Mutating a minibinder against mannose-6-phosphate isomerase

The target is mannose-6-phosphate isomerase from Actinomycetota: MHEPSVRVVRRDQLSDDTPQTSGLHRAVAFDSRNPDAKVLSAFLSTVLPGAATGAHHHGDQETILYVLEGTARYRWGDRLQHVVEAGPGDFVFIPAHTPHQEVNASADRPTVWVVTRSNPDPIVVNLPELDKFAEPATREYPHP

The starting binder has 82 residues: QRYPNRYGYNQPVSERNLPAQRVGQALIARGVDPEDPELSDEDRAALSALLAEMSPEEREIVLEGFEDDPLYDQIKALVDAQ

Folding the sequences together gives this model.
């Protein structure tokens, strides 16, 4: 028999047992490995200088980001035609089914943000057909 | 299930893809509708000028990037005319 509980994940106990991307580190606080996480996941993302994601969306899942450090750039839209930037203290909302790309807007500083996703099993749907619209990474990092 | 259950991103787009991205950005800046595939004469002239600045290898990268795009045949005609 188990009861729901309030849980704290300490900063040094975040899990990086999750798929990783060159130049972007993901550290999971909560996902479906927590049996009480019914509708949410949360993780910390660190994006190294000059790094970027490819184009993608998250299916039916909504995303809220909170920028802790650095400057993030988000390209979004069916051709990634829209651009916004966010800095420390800013919240970013990414709707379901929205093609987008996250870019570290700085050449020499990391960007760190908290990510909350509206599902305990976060997904990424990659859209390689949009690569011609995506902003390239300007530095190469080893594949993790 | 509507979407694959994957946690990770593809590798980042590299700077080797910049030639394709320059053409993609030019199409966006000119307001070209990729679902209405007729480039105007003005659009063709602008794209031809951009392609003329590229090496043959860079133009091949453009063609690879547009391989599945409705504008592929028109872009290929411009590349072939260089």
């Amino acid at each position: 028999m188990h009861e729901p509980s309030v849980r704290v994940v300490r900063r040094d106990q975040l899990s990086d047992d999750t798929p990783q991307t060159s130049g972007l580190h993901r550290a999971v606080a909560f996902d479906s490995r927590n049996p009480d996480a019914k509708v949410l996941s949360a993780f910390l993302s660190t994006v190294l200088p000059g790094a970027a994601t490819g184009a993608h969306h998250h299916g039916d899942q909504e995303t809220i980001l909170y920028v802790l450090e650095g400057t993030a750039r988000y390209r979004w839209g069916d051709r990634l035609q829209h651009v916004v930037e966010a800095g420390p203290g800013d919240f970013v909302f990414i709707p379901a089914h929205t093609p987008h790309q996250e870019v570290n807007a700085s050449a020499d500083r990391p960007t760190v943000w908290v990510v909350t996703r509206s599902n305990p099993d976060p997904i990424v749907v990659n859209l390689p057909e949009l690569d011609k619209f995506a902003e390239p990474a300007t530095r190469e990092y080893p594949h993790p | 299930q509507r979407y694959p259950n994957r946690y990770g991103y593809n590798q980042p787009v590299s700077e080797r893809n910049l030639p394709a991205q320059r053409v993609g950005q030019a199409l966006i800046a000119r307001g070209v509708d990729p679902e209405d595939p007729e480039l105007s004469d003005e659009d063709r002239a602008a794209l031809s000028a951009l392609l003329a600045e590229m090496s043959p290898e860079e133009r091949e990268i453009v063609l690879e990037g547009f391989e599945d795009d409705p504008l592929y045949d028109q872009i290929k005609a411009l590349v072939d005319a260089q």

Every structure and binding effect here is computed rather than measured.

Binder G24, in helix 1, only grazes target K132 and F133. Is the G24D candidate worth synthesizing for tighter binding? No, it is predicted to bind worse than the starting design, which remains the parent. No reliable pose emerges, but there may be little room for a side chain here.

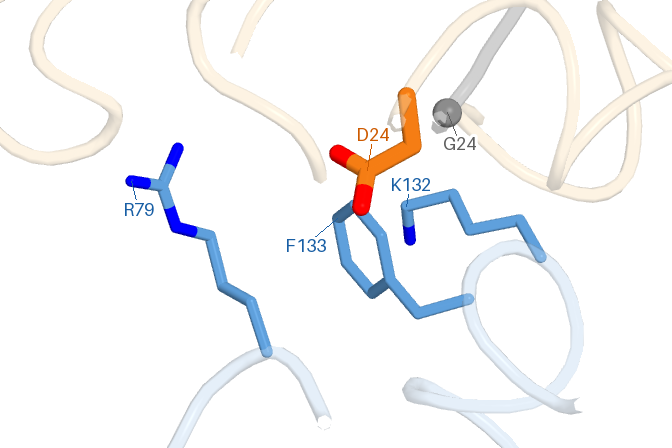
G24D is overlaid on the parent's pose near target R79, K132 and F133, with the old side chain gray, the new one orange and target residues blue. Each close-up shows one of several predicted models, with close polar atoms joined by dashes; the text counts only contacts that most of the models share.

Binder loop residue Y9 rests against target T21, T53, H56 and V124. Does Y9F increase binding, decrease it or leave it unchanged? Predicted binding is about unchanged, and the parent stays. The hydroxyl seems dispensable, though the candidate's pose is uncertain.

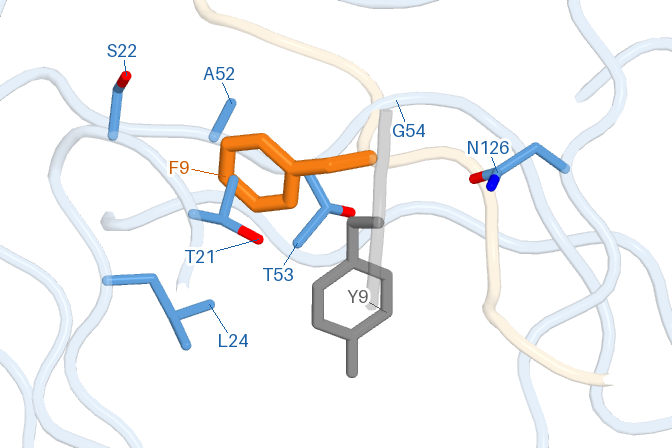
Y9F is overlaid on the parent's pose near target T21, T53 and N126.

The backbone of binder G8 hydrogen-bonds to target N126, while G24 lies beside K132 and F133. Does G8N/G24I retain less affinity than the parent? Yes, it is predicted to retain less and is dropped. Losing either glycine could cause crowding, but without a dependable pose the cause is unclear.

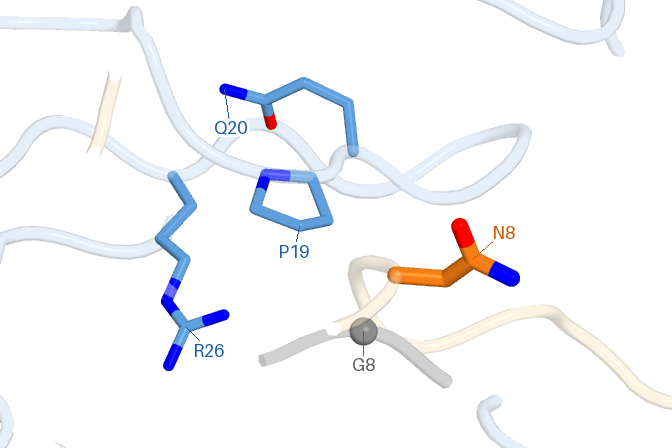
G8N is overlaid on the parent's pose near target P19, Q20 and R26.

Binder D69 forms a salt bridge with target K132, and L71, in helix 4, has no lasting contact. Does D69E/L71E leave binding intact? Yes, and predicted binding improves greatly, making this the new parent. E69 bridges target R79 and K132 and lies against F133, while E71 also pairs with R79. Longer reach and added negative charge probably suit this basic patch. The pose also shifts, bringing binder Y9 onto target P19.

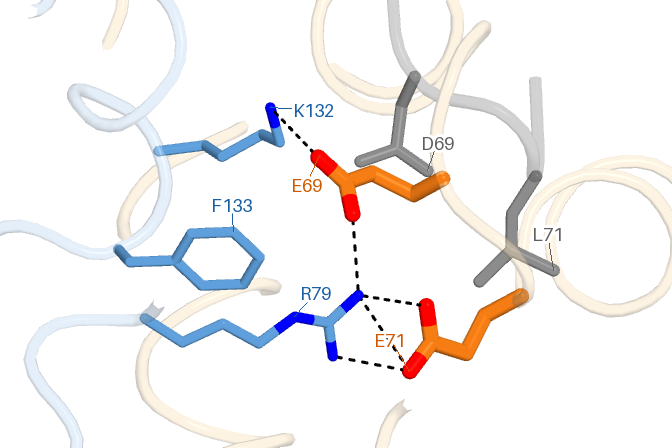
D69E/L71E is shown with target R79, K132 and F133.

Binder Y9 now touches target P19 and bonds through its backbone to N126, while binder E15 sits against the like-charged target E140. Does Y9R/E15D lose or gain affinity? It loses a great deal in the prediction and is set aside. R9 keeps both contacts and adds a bond to the target's Q20 backbone, while D15 stays near E140 without packing on it. Lost aromatic character or unrelieved repulsion could contribute.

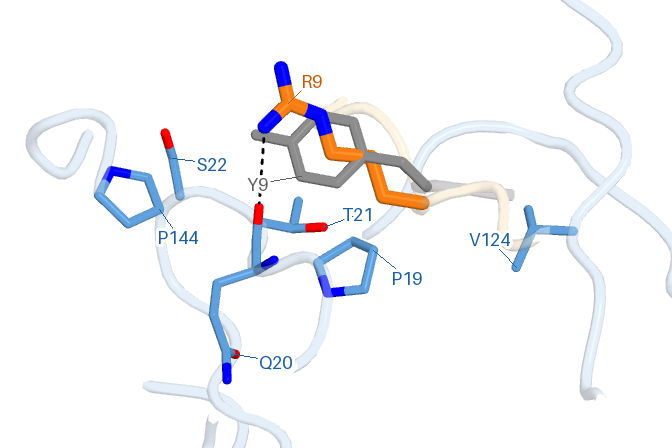
Y9R is shown with target P19, Q20, T21 and V124.

Binder loop residue P70 just brushes target R79. Is P70V worth making for tighter binding? Probably not, as computed binding looks unchanged, so the parent stays. Valine makes the same marginal contact, suggesting this position contributes little.

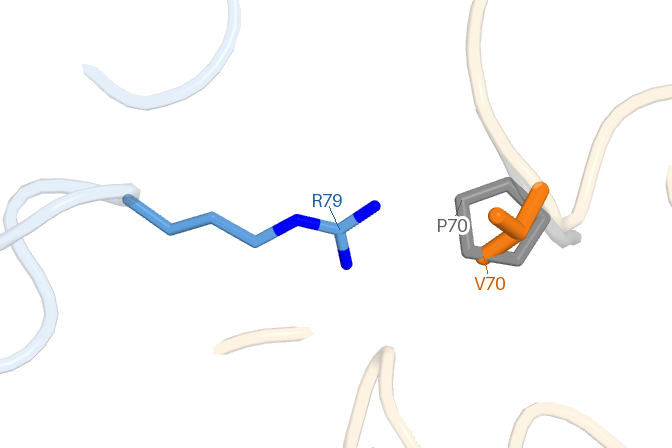
P70V is shown with target R79.

Binder loop residue Y7 makes only faint contact with target I123. How should the effect of Y7H be classified? Predicted binding increases, and the mutation is carried forward. H7 forms a backbone-to-backbone hydrogen bond with target V124, and binder N10 and P12 gain contacts with target G54 and T21, respectively. The smaller ring may let the loop settle closer.

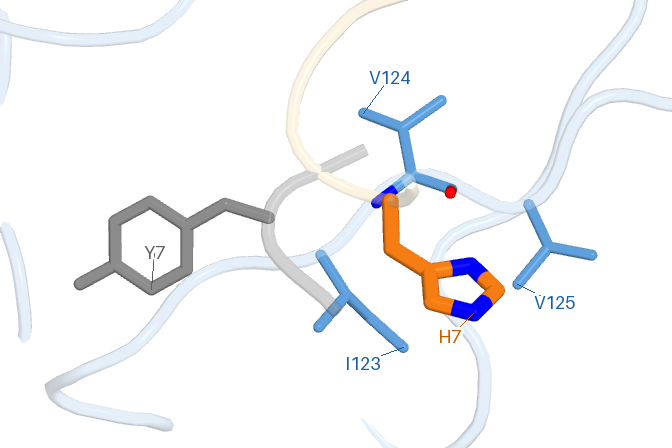
Y7H is shown with target I123, V124 and V125, the old binder overlaid on the new pose.

Binder R2 has no persistent contact, and E15 still faces target E140. Does R2K/E15V hold less affinity than the parent? No, it is predicted to hold more and becomes the parent. K2 skims target D17, V15 packs against E140, and binder V13 gains a backbone bond with target A52. Relief of charge repulsion is a plausible reason, although neither mutation is tested alone.

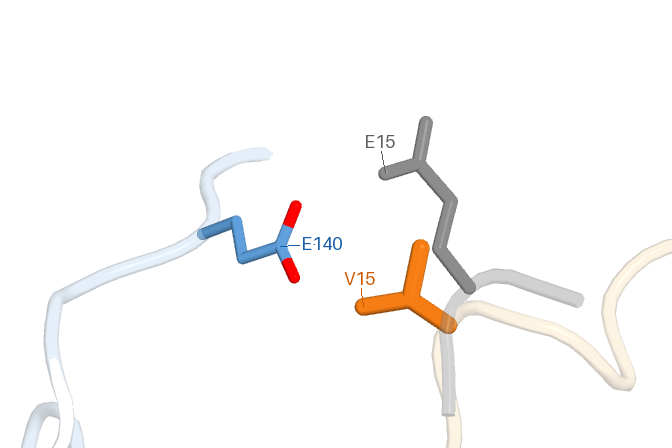
E15V is shown with target E140.

In helix 1, binder A20 touches target K132, while Q25 hydrogen-bonds to target R75 and the F133 backbone and rests on A134. Does binding survive A20L/Q25F? Predicted binding is severely impaired, and the pair is discarded. L20 still meets K132, and F25 spreads over R75 and A134 to P136, but glutamine's hydrogen bonds disappear. The pose shifts and binder N10 loses target T21, so the added bulk may displace the loop.

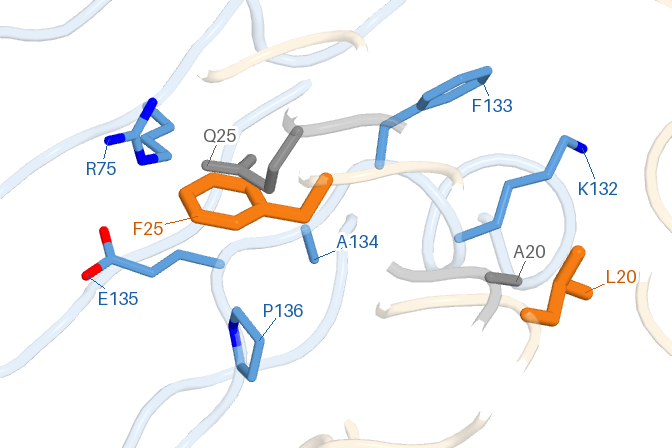
A20L/Q25F is shown with target R75, K132, F133, A134 and P136.

Binder Q21, also in helix 1, hydrogen-bonds to target D131 and packs against K132 and P136. Is affinity lost or gained with Q21N? A large loss is predicted, so Q21 stays. Asparagine bonds to the target backbone at D131, K132 and A134, but gives up the D131 side chain and P136. Binder Y3 and Y9 also leave target P19. Glutamine's extra length probably keeps the binder in position.

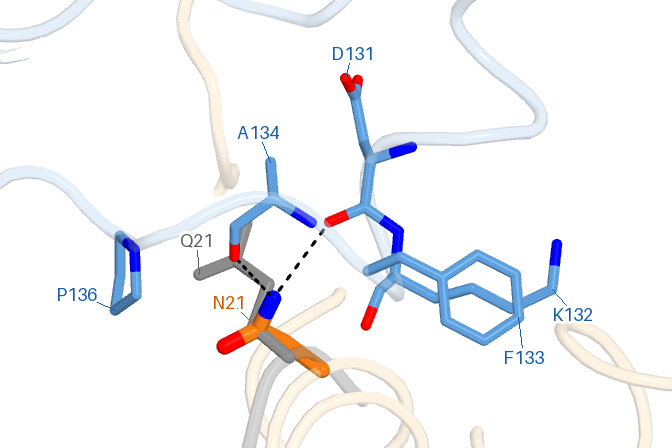
Q21N is shown with target D131, K132, A134 and P136.

With binder Y9 still against target P19 and backbone-bonded to N126, would Y9K be worth synthesizing? No, it is expected to bind worse and is not kept. Like arginine, lysine retains those contacts and reaches the target's Q20 backbone, while binder N10 loses its packing on target T21. A flexible cation seems a poor substitute for a ring here.

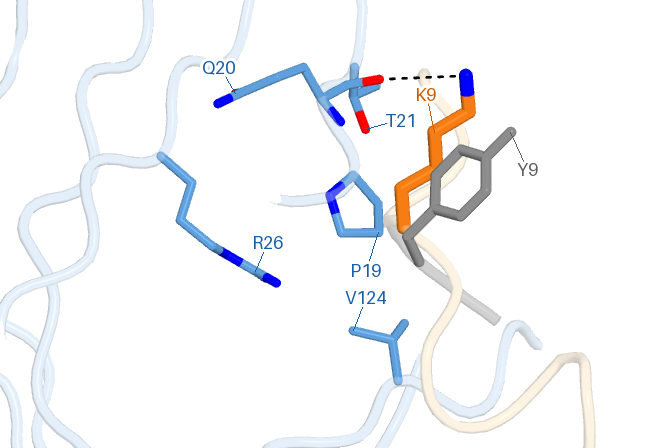
Y9K is shown with target P19, Q20, T21 and R26.

Binder E69 pairs with target R79 and K132 and packs against K132 and F133. Is binding higher, lower or the same with E69D? It is predicted to be far lower, so glutamate stays. Aspartate keeps both salt bridges but loses the packing. This reversal isolates position 69 and suggests that the extra methylene matters as well as the charge.

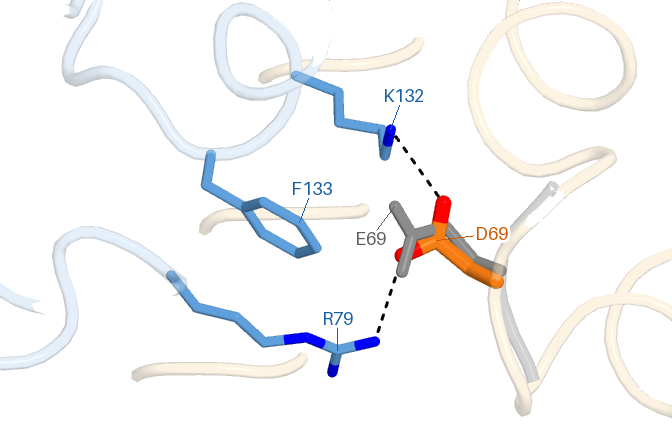
E69D is shown with target R79, K132 and F133.

Binder G24 lies close to target K132 and F133, and the backbone of G65, in helix 3, bonds to K132. Does G24L/G65W retain less affinity? Yes, far less by prediction, and the parent stands. No trustworthy pose is found, though two large side chains could plausibly crowd K132.

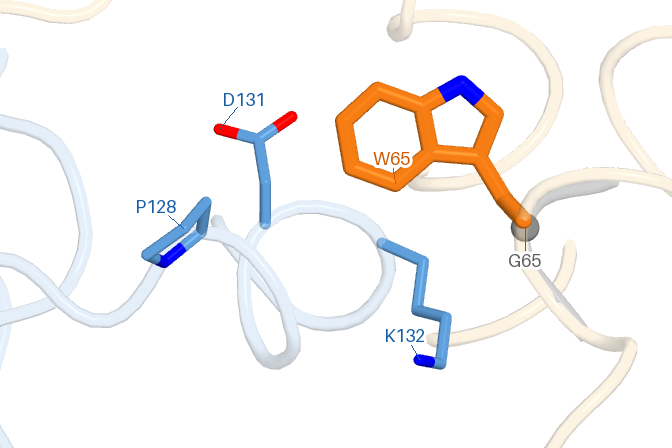
G65W is overlaid on the parent's pose near target P128, D131 and K132.

Binder G8 scarcely meets target V124, while V13 bonds to the target's A52 backbone and packs against A52 and A137. Does G8W/V13L preserve binding? No, modelled binding falls sharply, and the candidate is dropped. W8 adds no real contact, and L13 trades its partners for target T53, G54, D131, A134 and P136. Binder S14 and N17 lose their bonds to D131, suggesting a displaced loop.

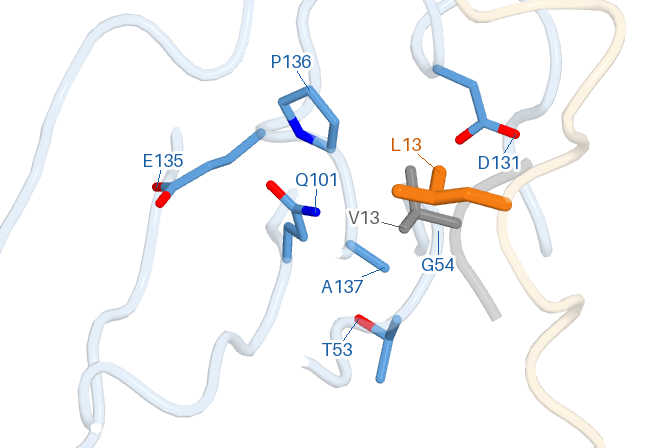
V13L is shown with target T53, G54, D131, P136 and A137.

In this parent, binder Y9 contacts target P19 and N126. Does Y9F lose or gain affinity in this setting? Neither, according to the prediction, so tyrosine stays. Phenylalanine preserves both contacts, supporting the idea that the ring matters more than the hydroxyl.

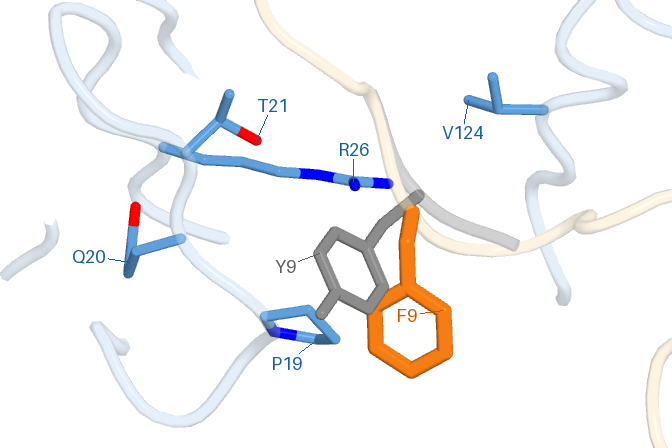
Y9F is shown with target P19, Q20 and T21.

Binder G8 is at the edge of target V124, and Q11 bonds to the target's G54 backbone and lies against N126. Is G8L/Q11R worth making? No, it is predicted to bind far worse and is left behind. L8 gains a backbone bond with V124, and R11 adds packing on target P128 and a salt bridge with D131. However, binder S14 and N17 lose D131, so arginine may be competing with them.

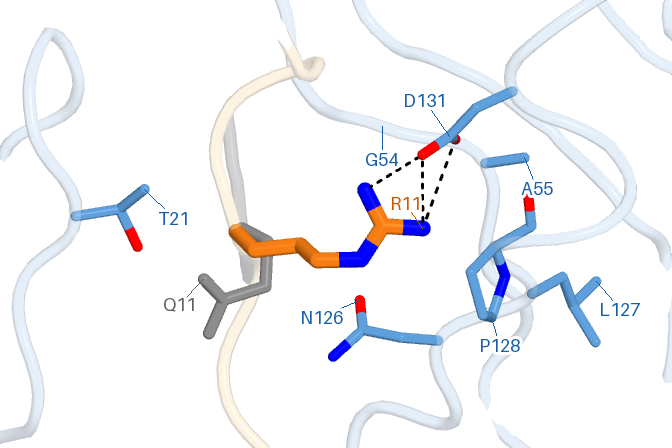
Q11R is shown with target G54, N126, P128 and D131.

Binder Q11 holds target G54 and N126, and N17 hydrogen-bonds to target D131. Which way does Q11M/N17F move binding? Predicted binding decreases greatly, leaving the parent in place. M11 only brushes target T21 and G54, and F17 rests on D131 and K132 without the hydrogen bond. Binder V13 also loses target A52. Nonpolar side chains probably cannot sustain this polar network.

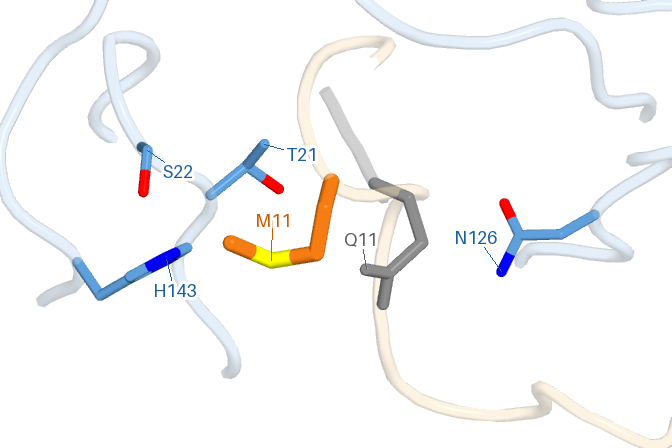
Q11M is shown with target T21, S22 and N126.

Binder A20 sits against target K132. Does A20I keep less affinity than the parent? Yes, it is predicted to keep much less, and alanine stays. Isoleucine still touches K132, but binder S14 and N17 lose target D131, and N10 loses its packing on target T21. Together with the leucine candidate, this suggests that bulk here pushes the binder out of place.

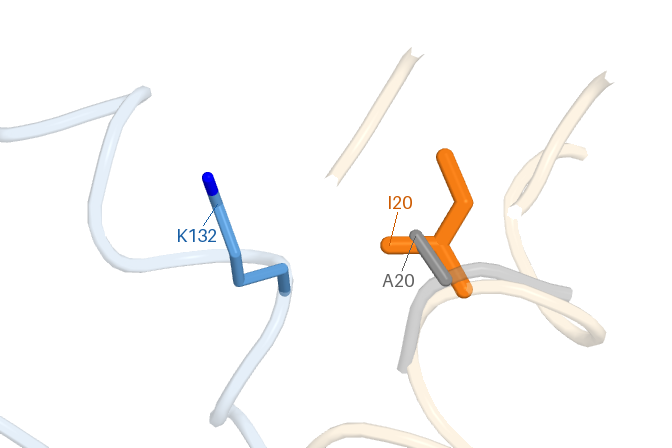
A20I is shown with target K132.

The best design carries R2K/Y7H/E15V/D69E/L71E and has a confidently modelled interface, with predicted binding far better than at the start: QKYPNRHGYNQPVSVRNLPAQRVGQALIARGVDPEDPELSDEDRAALSALLAEMSPEEREIVLEGFEDEPEYDQIKALVDAQ

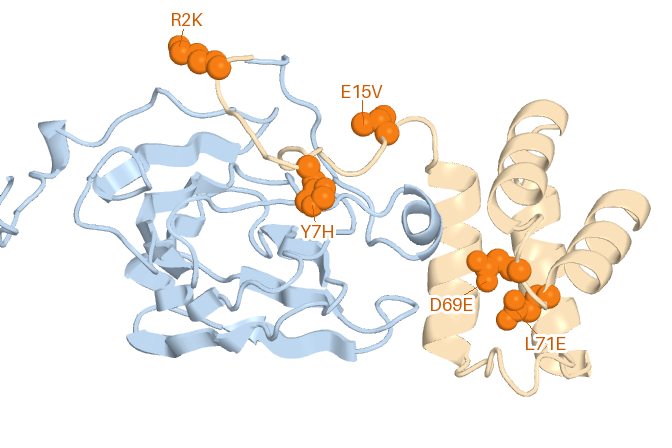
The final complex shows the target in pale blue, the binder in pale orange and the mutated side chains as orange spheres.

What does this target want from a binder? The predictions favor acidic side chains facing target R79 and K132, particularly glutamate at binder position 69, long enough to pack against F133 too. E71 adds a salt bridge, though its separate value is untested. Binder Q21 appears to need its full length to reach target D131 and P136, and the best design keeps polar Q11, N17 and Q25.

Along the binder's N-terminal loop, the predictions favor histidine at 7, an aromatic ring at 9 and, less certainly, valine at 13 and an uncharged residue at 15 opposite target E140. They argue against positive charge at 9, shorter side chains at 21 or 69, and bulk at 20. Glycine looks safest at 24 and, on evidence from paired mutations only, at 8 and 65. New contacts tend not to pay when they disturb the binder's existing hold on target T21 and D131.